Researcher: The target is ThiS, a sulfur carrier protein from Dermatophilaceae. Its sequence is MPDPAHDHHLHAAPDEAPVDADPVGAVRVHVNDEPRTVATGTTCRDLVADLTGRAIGDDGRPLEGPGLGSALAVDGEVVPRGAWALTPLTDGARLEFVTAVQGG

The starting minibinder is SSFPVERILIRYRVDGKEKDLILRFRRNEDGKTVDVKVFAEGGSESGTIPLEEFEKIIPVLRKFAELLSAADEELLDYIYAALKEVIDELERQ

The predicted pose of the binder on its target:
Amino acid sequence: MPDPAHDHHLHAAPDEAPVDADPVGAVRVHVNDEPRTVATGTTCRDLVADLTGRAIGDDGRPLEGPGLGSALAVDGEVVPRGAWALTPLTDGARLEFVTAVQGG
Amino acid sequence: SSFPVERILIRYRVDGKEKDLILRFRRNEDGKTVDVKVFAEGGSESGTIPLEEFEKIIPVLRKFAELLSAADEELLDYIYAALKEVIDELERQ
Repeated sequence: MPDPAHDHHLHAAPDEAPVDADPVGAVRVHVNDEPRTVATGTTCRDLVADLTGRAIGDDGRPLEGPGLGSALAVDGEVVPRGAWALTPLTDGARLEFVTAVQGG
Repeated sequence: SSFPVERILIRYRVDGKEKDLILRFRRNEDGKTVDVKVFAEGGSESGTIPLEEFEKIIPVLRKFAELLSAADEELLDYIYAALKEVIDELERQ
């Protein structure tokens, strides 16, 4: 096996995967018309947790603190909160996310 | 999208199940109309309304959504039945 003499011009393309996840292991979605990349297997619950900064349980309710008045639609259909944890995001999905206006 | 988009959550209860509707309003570039899309479990419906109708409706819808979030289960069932009649009427047009 020839040694290329430790050339500092080594091509680094295979090591340039720029994200924490394998590009094959990521999906692209749109949330309220804005693109977002998430890991494969990310669920609606995971996304809502990220969007709100709240830990969200399997029933779609925050684990602590006041309730969220949040709803999510995926590709034209509302996904009920109880189904969020069981609904993975798919590549190209278009999401509508809304949170009720807080009373202050 | 350089035009504002407004989303309203209508949360209600039917037959012991909590339901969500998402209303999305998007002003069109013509300055005269607003695109409306209603998202529910099982699908969505779209339409276009004049801007002046949107301006009349939006504060009422915000107040209505607020009142629905405070309503008990029996009141929510009644409100859903009324909304269903309105939605069915609109779909006939």

What is the site like?

Modeller: It spans target strands, adjoining loops and a little helix, with nonpolar and charged side chains facing the binder's sheet. All structures and binding effects here are computed and would need testing in the laboratory.

Researcher: How do binder substitutions R11->E, F39->I and E41->W fare together? R11 hydrogen-bonds to the target's L68 and S70 backbone beside R81, F39 rests on A73, G76 and E96, and E41 on V78 and P80.

Modeller: Predicted affinity falls sharply. E11 pairs with target R81, but I39 trades E96 for E77, W41 only grazes V78, and binder I22 loses L72 and V78. Poorer packing may outweigh the new charge pair.

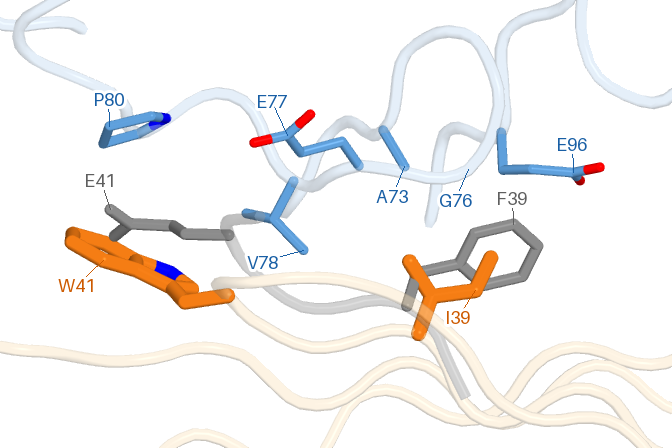
F39->I and E41->W near target A73, G76 and V78, with old side chains gray, new ones orange and target residues blue. These views use one predicted model apiece and draw its polar contacts as dashes; the discussion ignores those that don't recur across predictions.

Researcher: And R7->Y, E18->K and S44->K? R7 touches target N32 and V98 and forms salt bridges with D33 and E96; E18 pairs with R81; S44 brushes G76.

Modeller: This variant ranks far worse. Y7 hydrogen-bonds to target N32 and E96, and K44 meets G76, but both old residues' salt bridges vanish. K18 may also be repelled by R81.

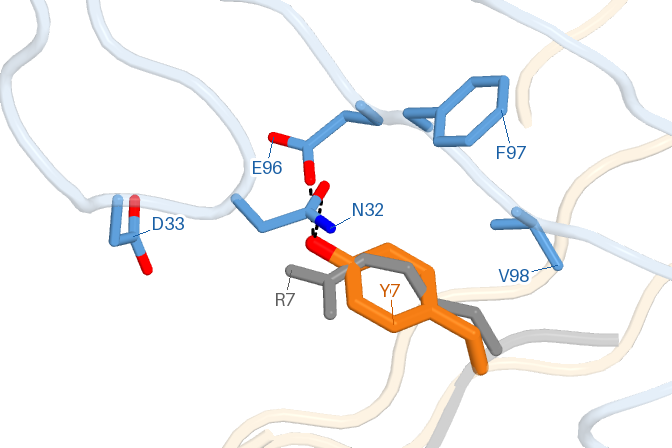
R7->Y beside target N32, D33 and E96.

Researcher: What about L9->I, R26->K and E41->Q? L9 lies against target G69, S70, A71 and V98, R26 pairs with D33, and E41 covers V78 and P80.

Modeller: They underperform in silico. K26 keeps its pairing, but I9 loses G69 and Q41 loses V78. Small packing losses may add up.

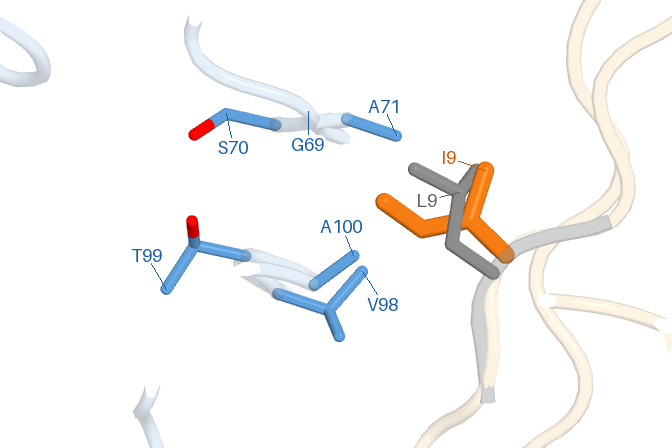
L9->I near target G69, A71 and V98.

Researcher: Take E18->A, D20->R and G42->A. The original residues respectively pair with target R81, touch A71 and skim E77.

Modeller: The combination is predicted to impair binding severely, with no reliable placement on the target. Removing acids and adding arginine near target R81 could be unfavorable.

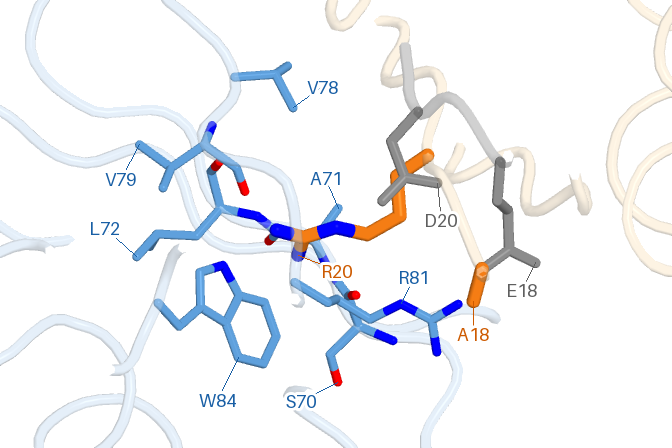
D20->R and E18->A overlaid on the earlier pose, near target A71 and R81.

Researcher: What does E18->F do alone, replacing that partner of target R81?

Modeller: Predicted affinity holds steady. F18 finds no lasting contact, so this salt bridge seems dispensable.

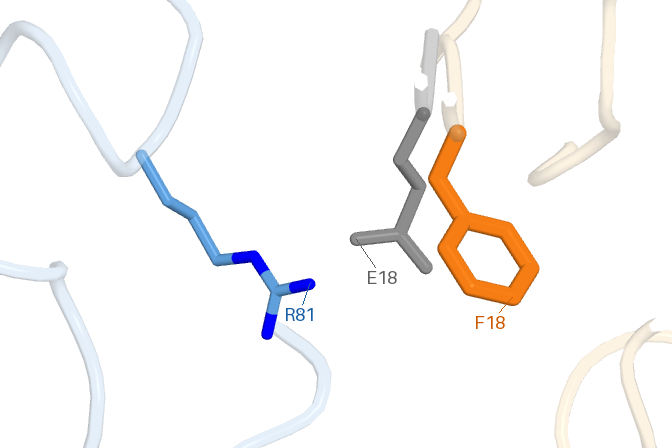
E18->F beside target R81.

Researcher: And R11->Q, where the arginine bonds to the target's L68 and S70 backbone and lies against R81?

Modeller: It ranks about the same. Q11 keeps only the S70 bond; relief from neighboring positive charges may offset the lost contacts.

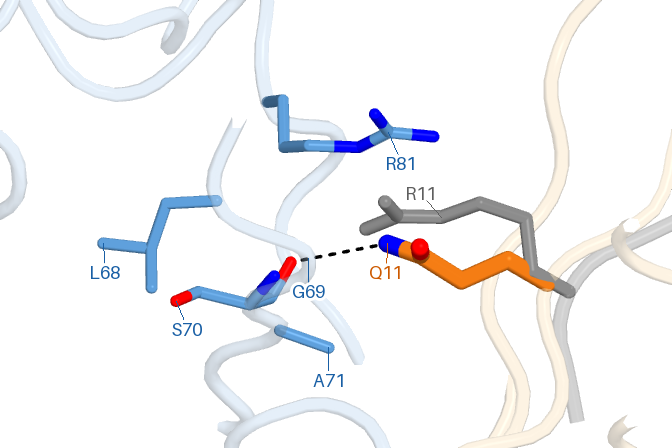
R11->Q near target L68, S70 and R81.

Researcher: How about R7->L, changing the residue that reaches target N32, D33, E96 and V98?

Modeller: There is little change in silico. L7 retains just V98, suggesting that nonpolar contact can suffice here.

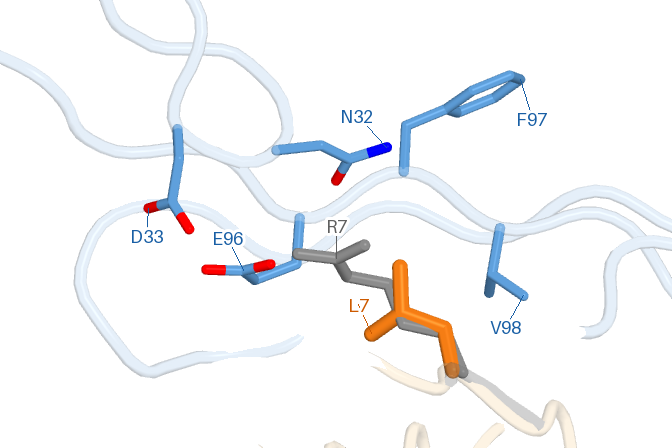
R7->L near target E96 and V98.

Researcher: Consider F39->Y, A40->L and G43->Q. F39 sits on target A73, G76 and E96, A40 makes a backbone hydrogen bond with V78, and G43 grazes G76 and E77.

Modeller: Predicted affinity drops steeply, and the binder's position becomes uncertain. Every side chain grows, perhaps crowding the close approach of the two backbones.

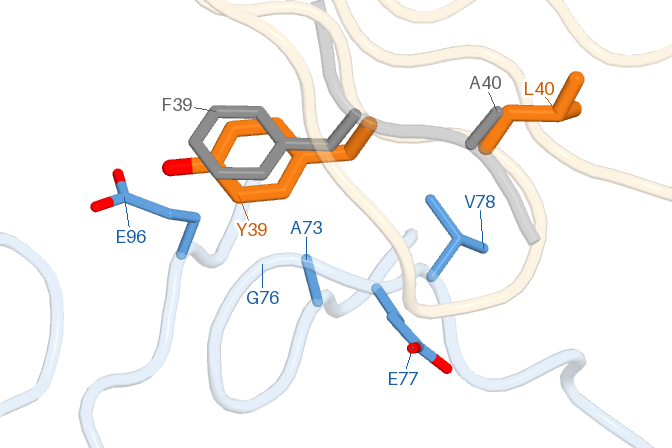
F39->Y and A40->L overlaid on the earlier pose, near target G76 and V78.

Researcher: What of R62->K, in a binder helix that just reaches target V101?

Modeller: The ranking hardly moves. K62 has no persistent contact, and the original one probably contributes little.

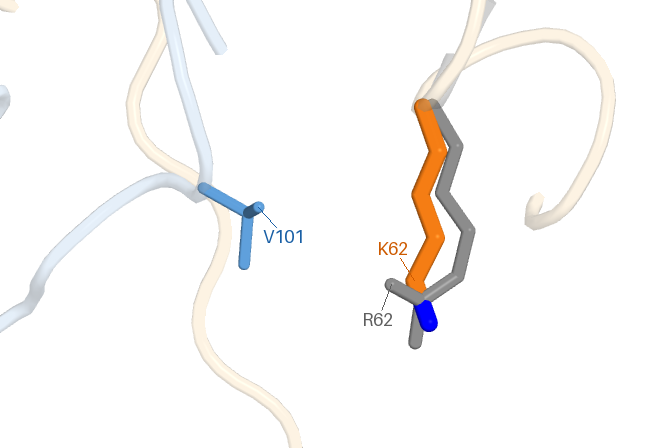
R62->K near target V101.

Researcher: And R7->Q, again replacing the partner of target N32, D33, E96 and V98?

Modeller: This is predicted to impair binding. Q7 hydrogen-bonds to N32, E96 and the F97 backbone, while binder L9 loses S70 and R11 loses L68. Leucine also lacks the salt bridges, so their absence alone cannot explain it; glutamine may seat the strand less well.

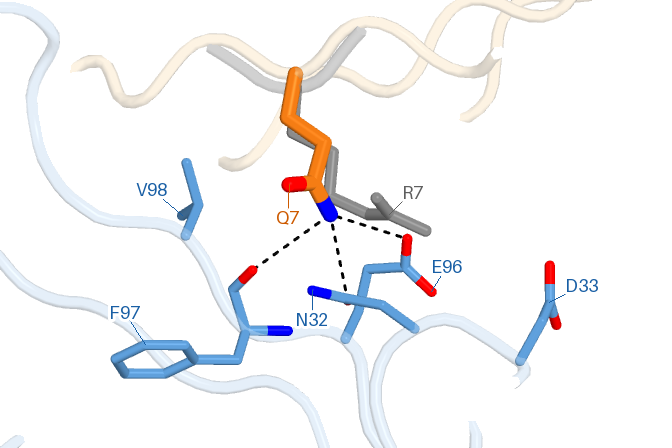
R7->Q beside target N32, E96 and F97.

Researcher: How does E41->L fare, where the glutamate leans on target V78 and P80?

Modeller: It performs comparably in silico. L41 touches P80 alone, so the acid appears unnecessary.

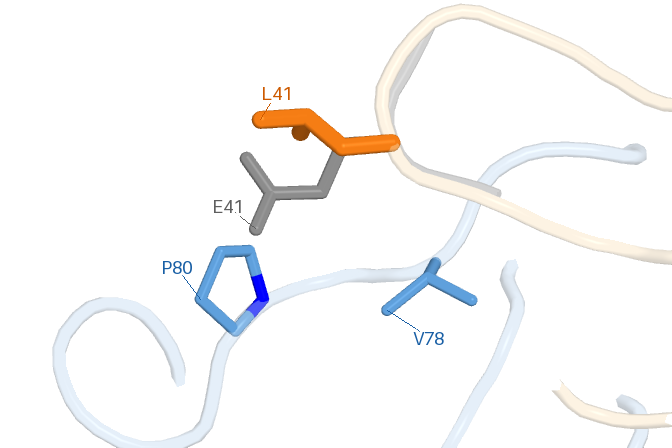
E41->L near target V78 and P80.

Researcher: What about R7->I, D20->E and R26->V? Both arginines pair with target D33, R7 also with E96, and D20 touches A71.

Modeller: The variant ranks much worse, without a dependable binding arrangement. Losing both arginines beside these acids may matter, though the longer E20 could contribute.

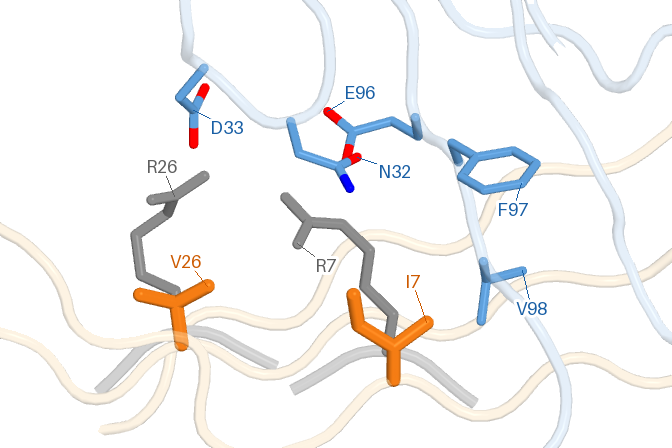
R7->I and R26->V overlaid on the earlier pose, near target D33 and E96.

Researcher: And I8->L, R24->T and R62->Y? I8 brushes target V98, R24 pairs with E96, and R62 skims V101.

Modeller: Predicted affinity is essentially unchanged. L8 still brushes V98, Y62 makes no steady contact, and T24 touches E96. Binder R26 now also pairs with E96, possibly compensating.

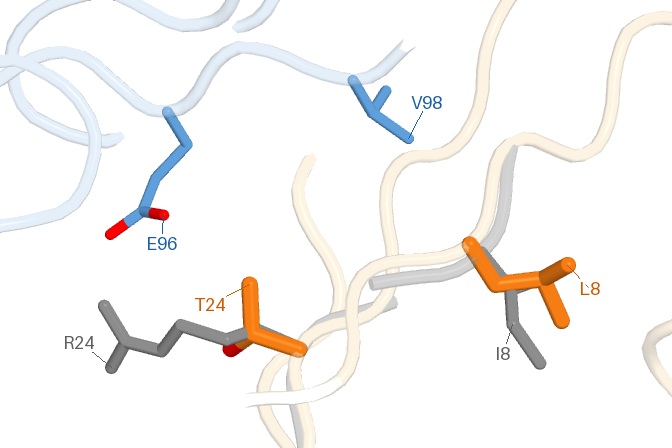
R24->T and I8->L near target E96 and V98.

Researcher: What happens with R26->W, at that salt bridge to target D33?

Modeller: It ranks roughly level. W26 stays off the target, and binder R7 may be partner enough for D33.

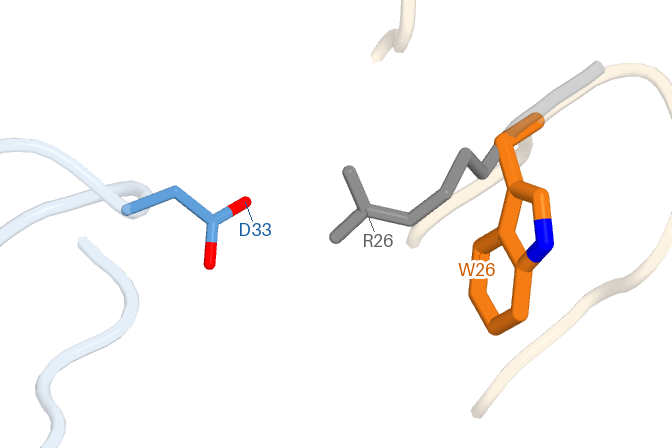
R26->W near target D33.

Researcher: Take F3->P, L21->V and L83->A, in a binder loop, strand and helix. None of the original residues steadily touches the target.

Modeller: The variant outperforms the start in silico and becomes the best design so far, carrying all three forward. The new residues also stay clear, and binder R11 loses its bond to target L68. Contacts don't explain the gain; the binder's own fold may be involved.

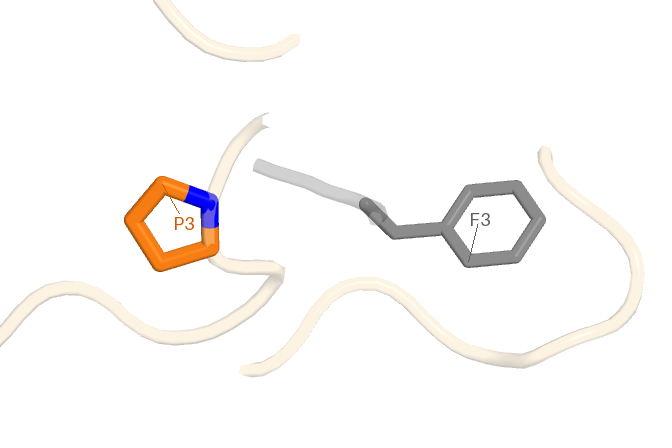
F3->P with the old binder overlaid on the new pose and no target residue close enough to draw.

Researcher: On that design, what about A70->G, in a binder loop with no lasting target contact?

Modeller: Predicted affinity rises, making this the best design so far. G70 has no steady contact either, so the benefit is probably indirect, perhaps from glycine's greater backbone freedom.

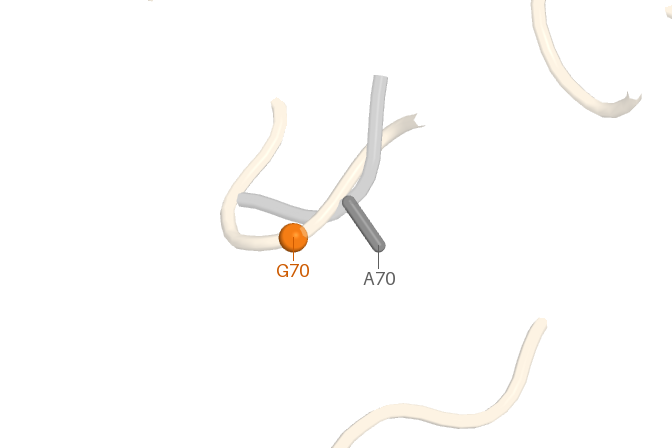
A70->G, with no target residue close enough to draw.

Researcher: And K37->R, at a binder strand position without a steady target partner?

Modeller: No real change is predicted, so it is not kept. R37 only grazes target G76, apparently too lightly to matter.

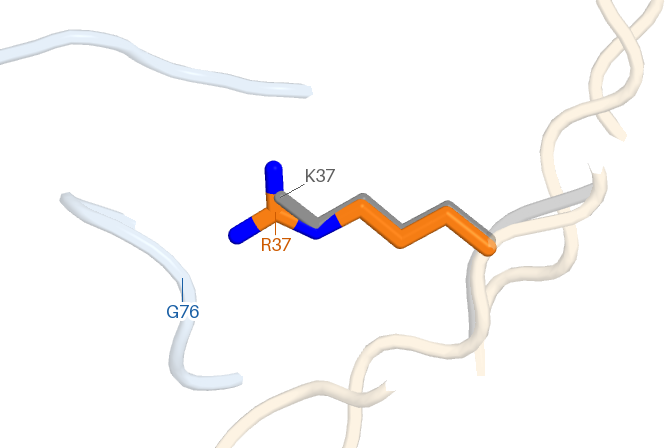
K37->R near target G76.

Researcher: How do E18->R, I22->D and E41->S fare? E18 pairs with target R81, I22 nestles among A71, L72, E96 and V98, and E41 touches V78 and P80.

Modeller: They underperform badly in silico, leaving the pose unresolved. Aspartate would put charge in a largely nonpolar patch beside target E96, and R18 could repel R81. Either might be responsible.

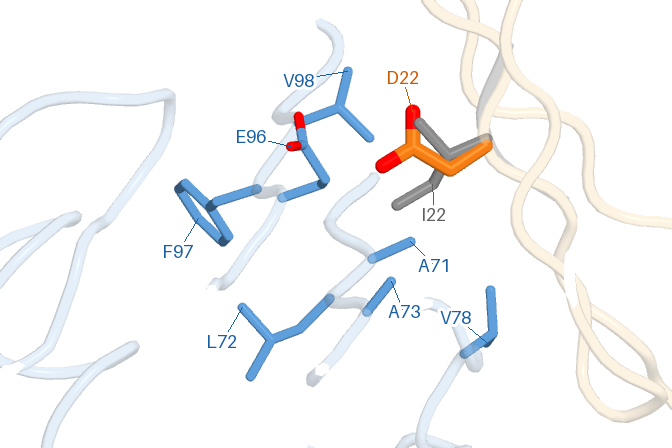
I22->D overlaid on the earlier pose, near target A71, L72 and V98.

Researcher: What about I8->V, E29->P and P59->G? I8 brushes target V98, while binder loop residue E29 and helix residue P59 have no steady target contacts.

Modeller: Predicted affinity falls a long way. None of the new residues holds a contact; binder D20 loses a salt bridge to target R81, while E18 gains one to R61. These shifts explain little, and altered backbone preferences may disturb the fold.

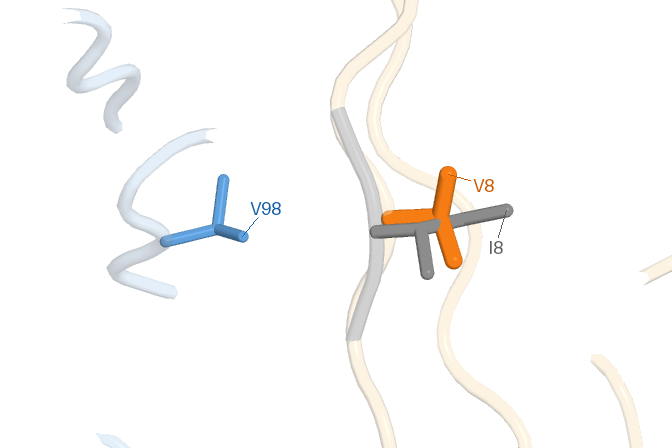
I8->V near target V98.

Researcher: Which design comes out best overall?

Modeller: The one carrying F3->P, L21->V, L83->A and A70->G. It ranks far better than the start, with a confidently predicted interface: SSPPVERILIRYRVDGKEKDVILRFRRNEDGKTVDVKVFAEGGSESGTIPLEEFEKIIPVLRKFAELLSGADEELLDYIYAAAKEVIDELERQ

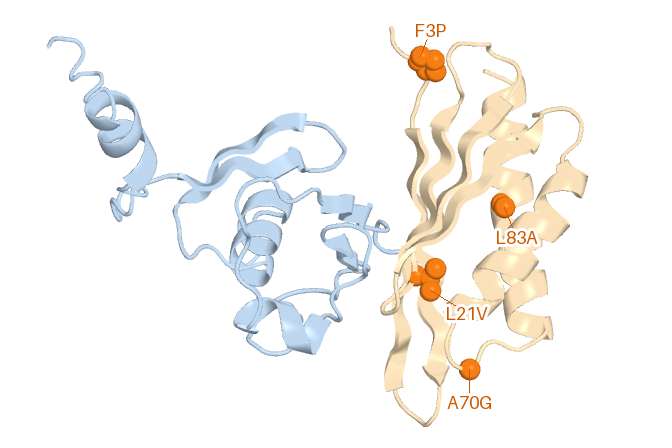
The final complex, with the target pale blue, the binder pale orange and side chains differing from the start as orange spheres.

Researcher: So what does this target want from a binder?

Modeller: The predictions favor keeping nonpolar binder residues L9, I22 and F39 over the target surface around A71, L72, A73 and V98. Binder A40 and S44 add backbone hydrogen bonds to target V78 and G76, and small side chains at binder 40, 42 and 43 look safest. These positions change only in combinations, so their individual importance is inferred.

Around that core, the predictions favor positive binder residues at 7, 24 and 26 facing target D33 and E96, and acidic ones at 18 and 20 facing R81. Individual charges at binder 7, 11, 18, 26 and 41 are replaceable, although position 7 takes leucine better than glutamine. The predictions argue against removing several charge partners together, placing positive residues at binder 18 or 20, burying an acid at 22, or crowding the backbone pairing. Positions away from the interface also deserve care, since changes there can move predicted affinity either way.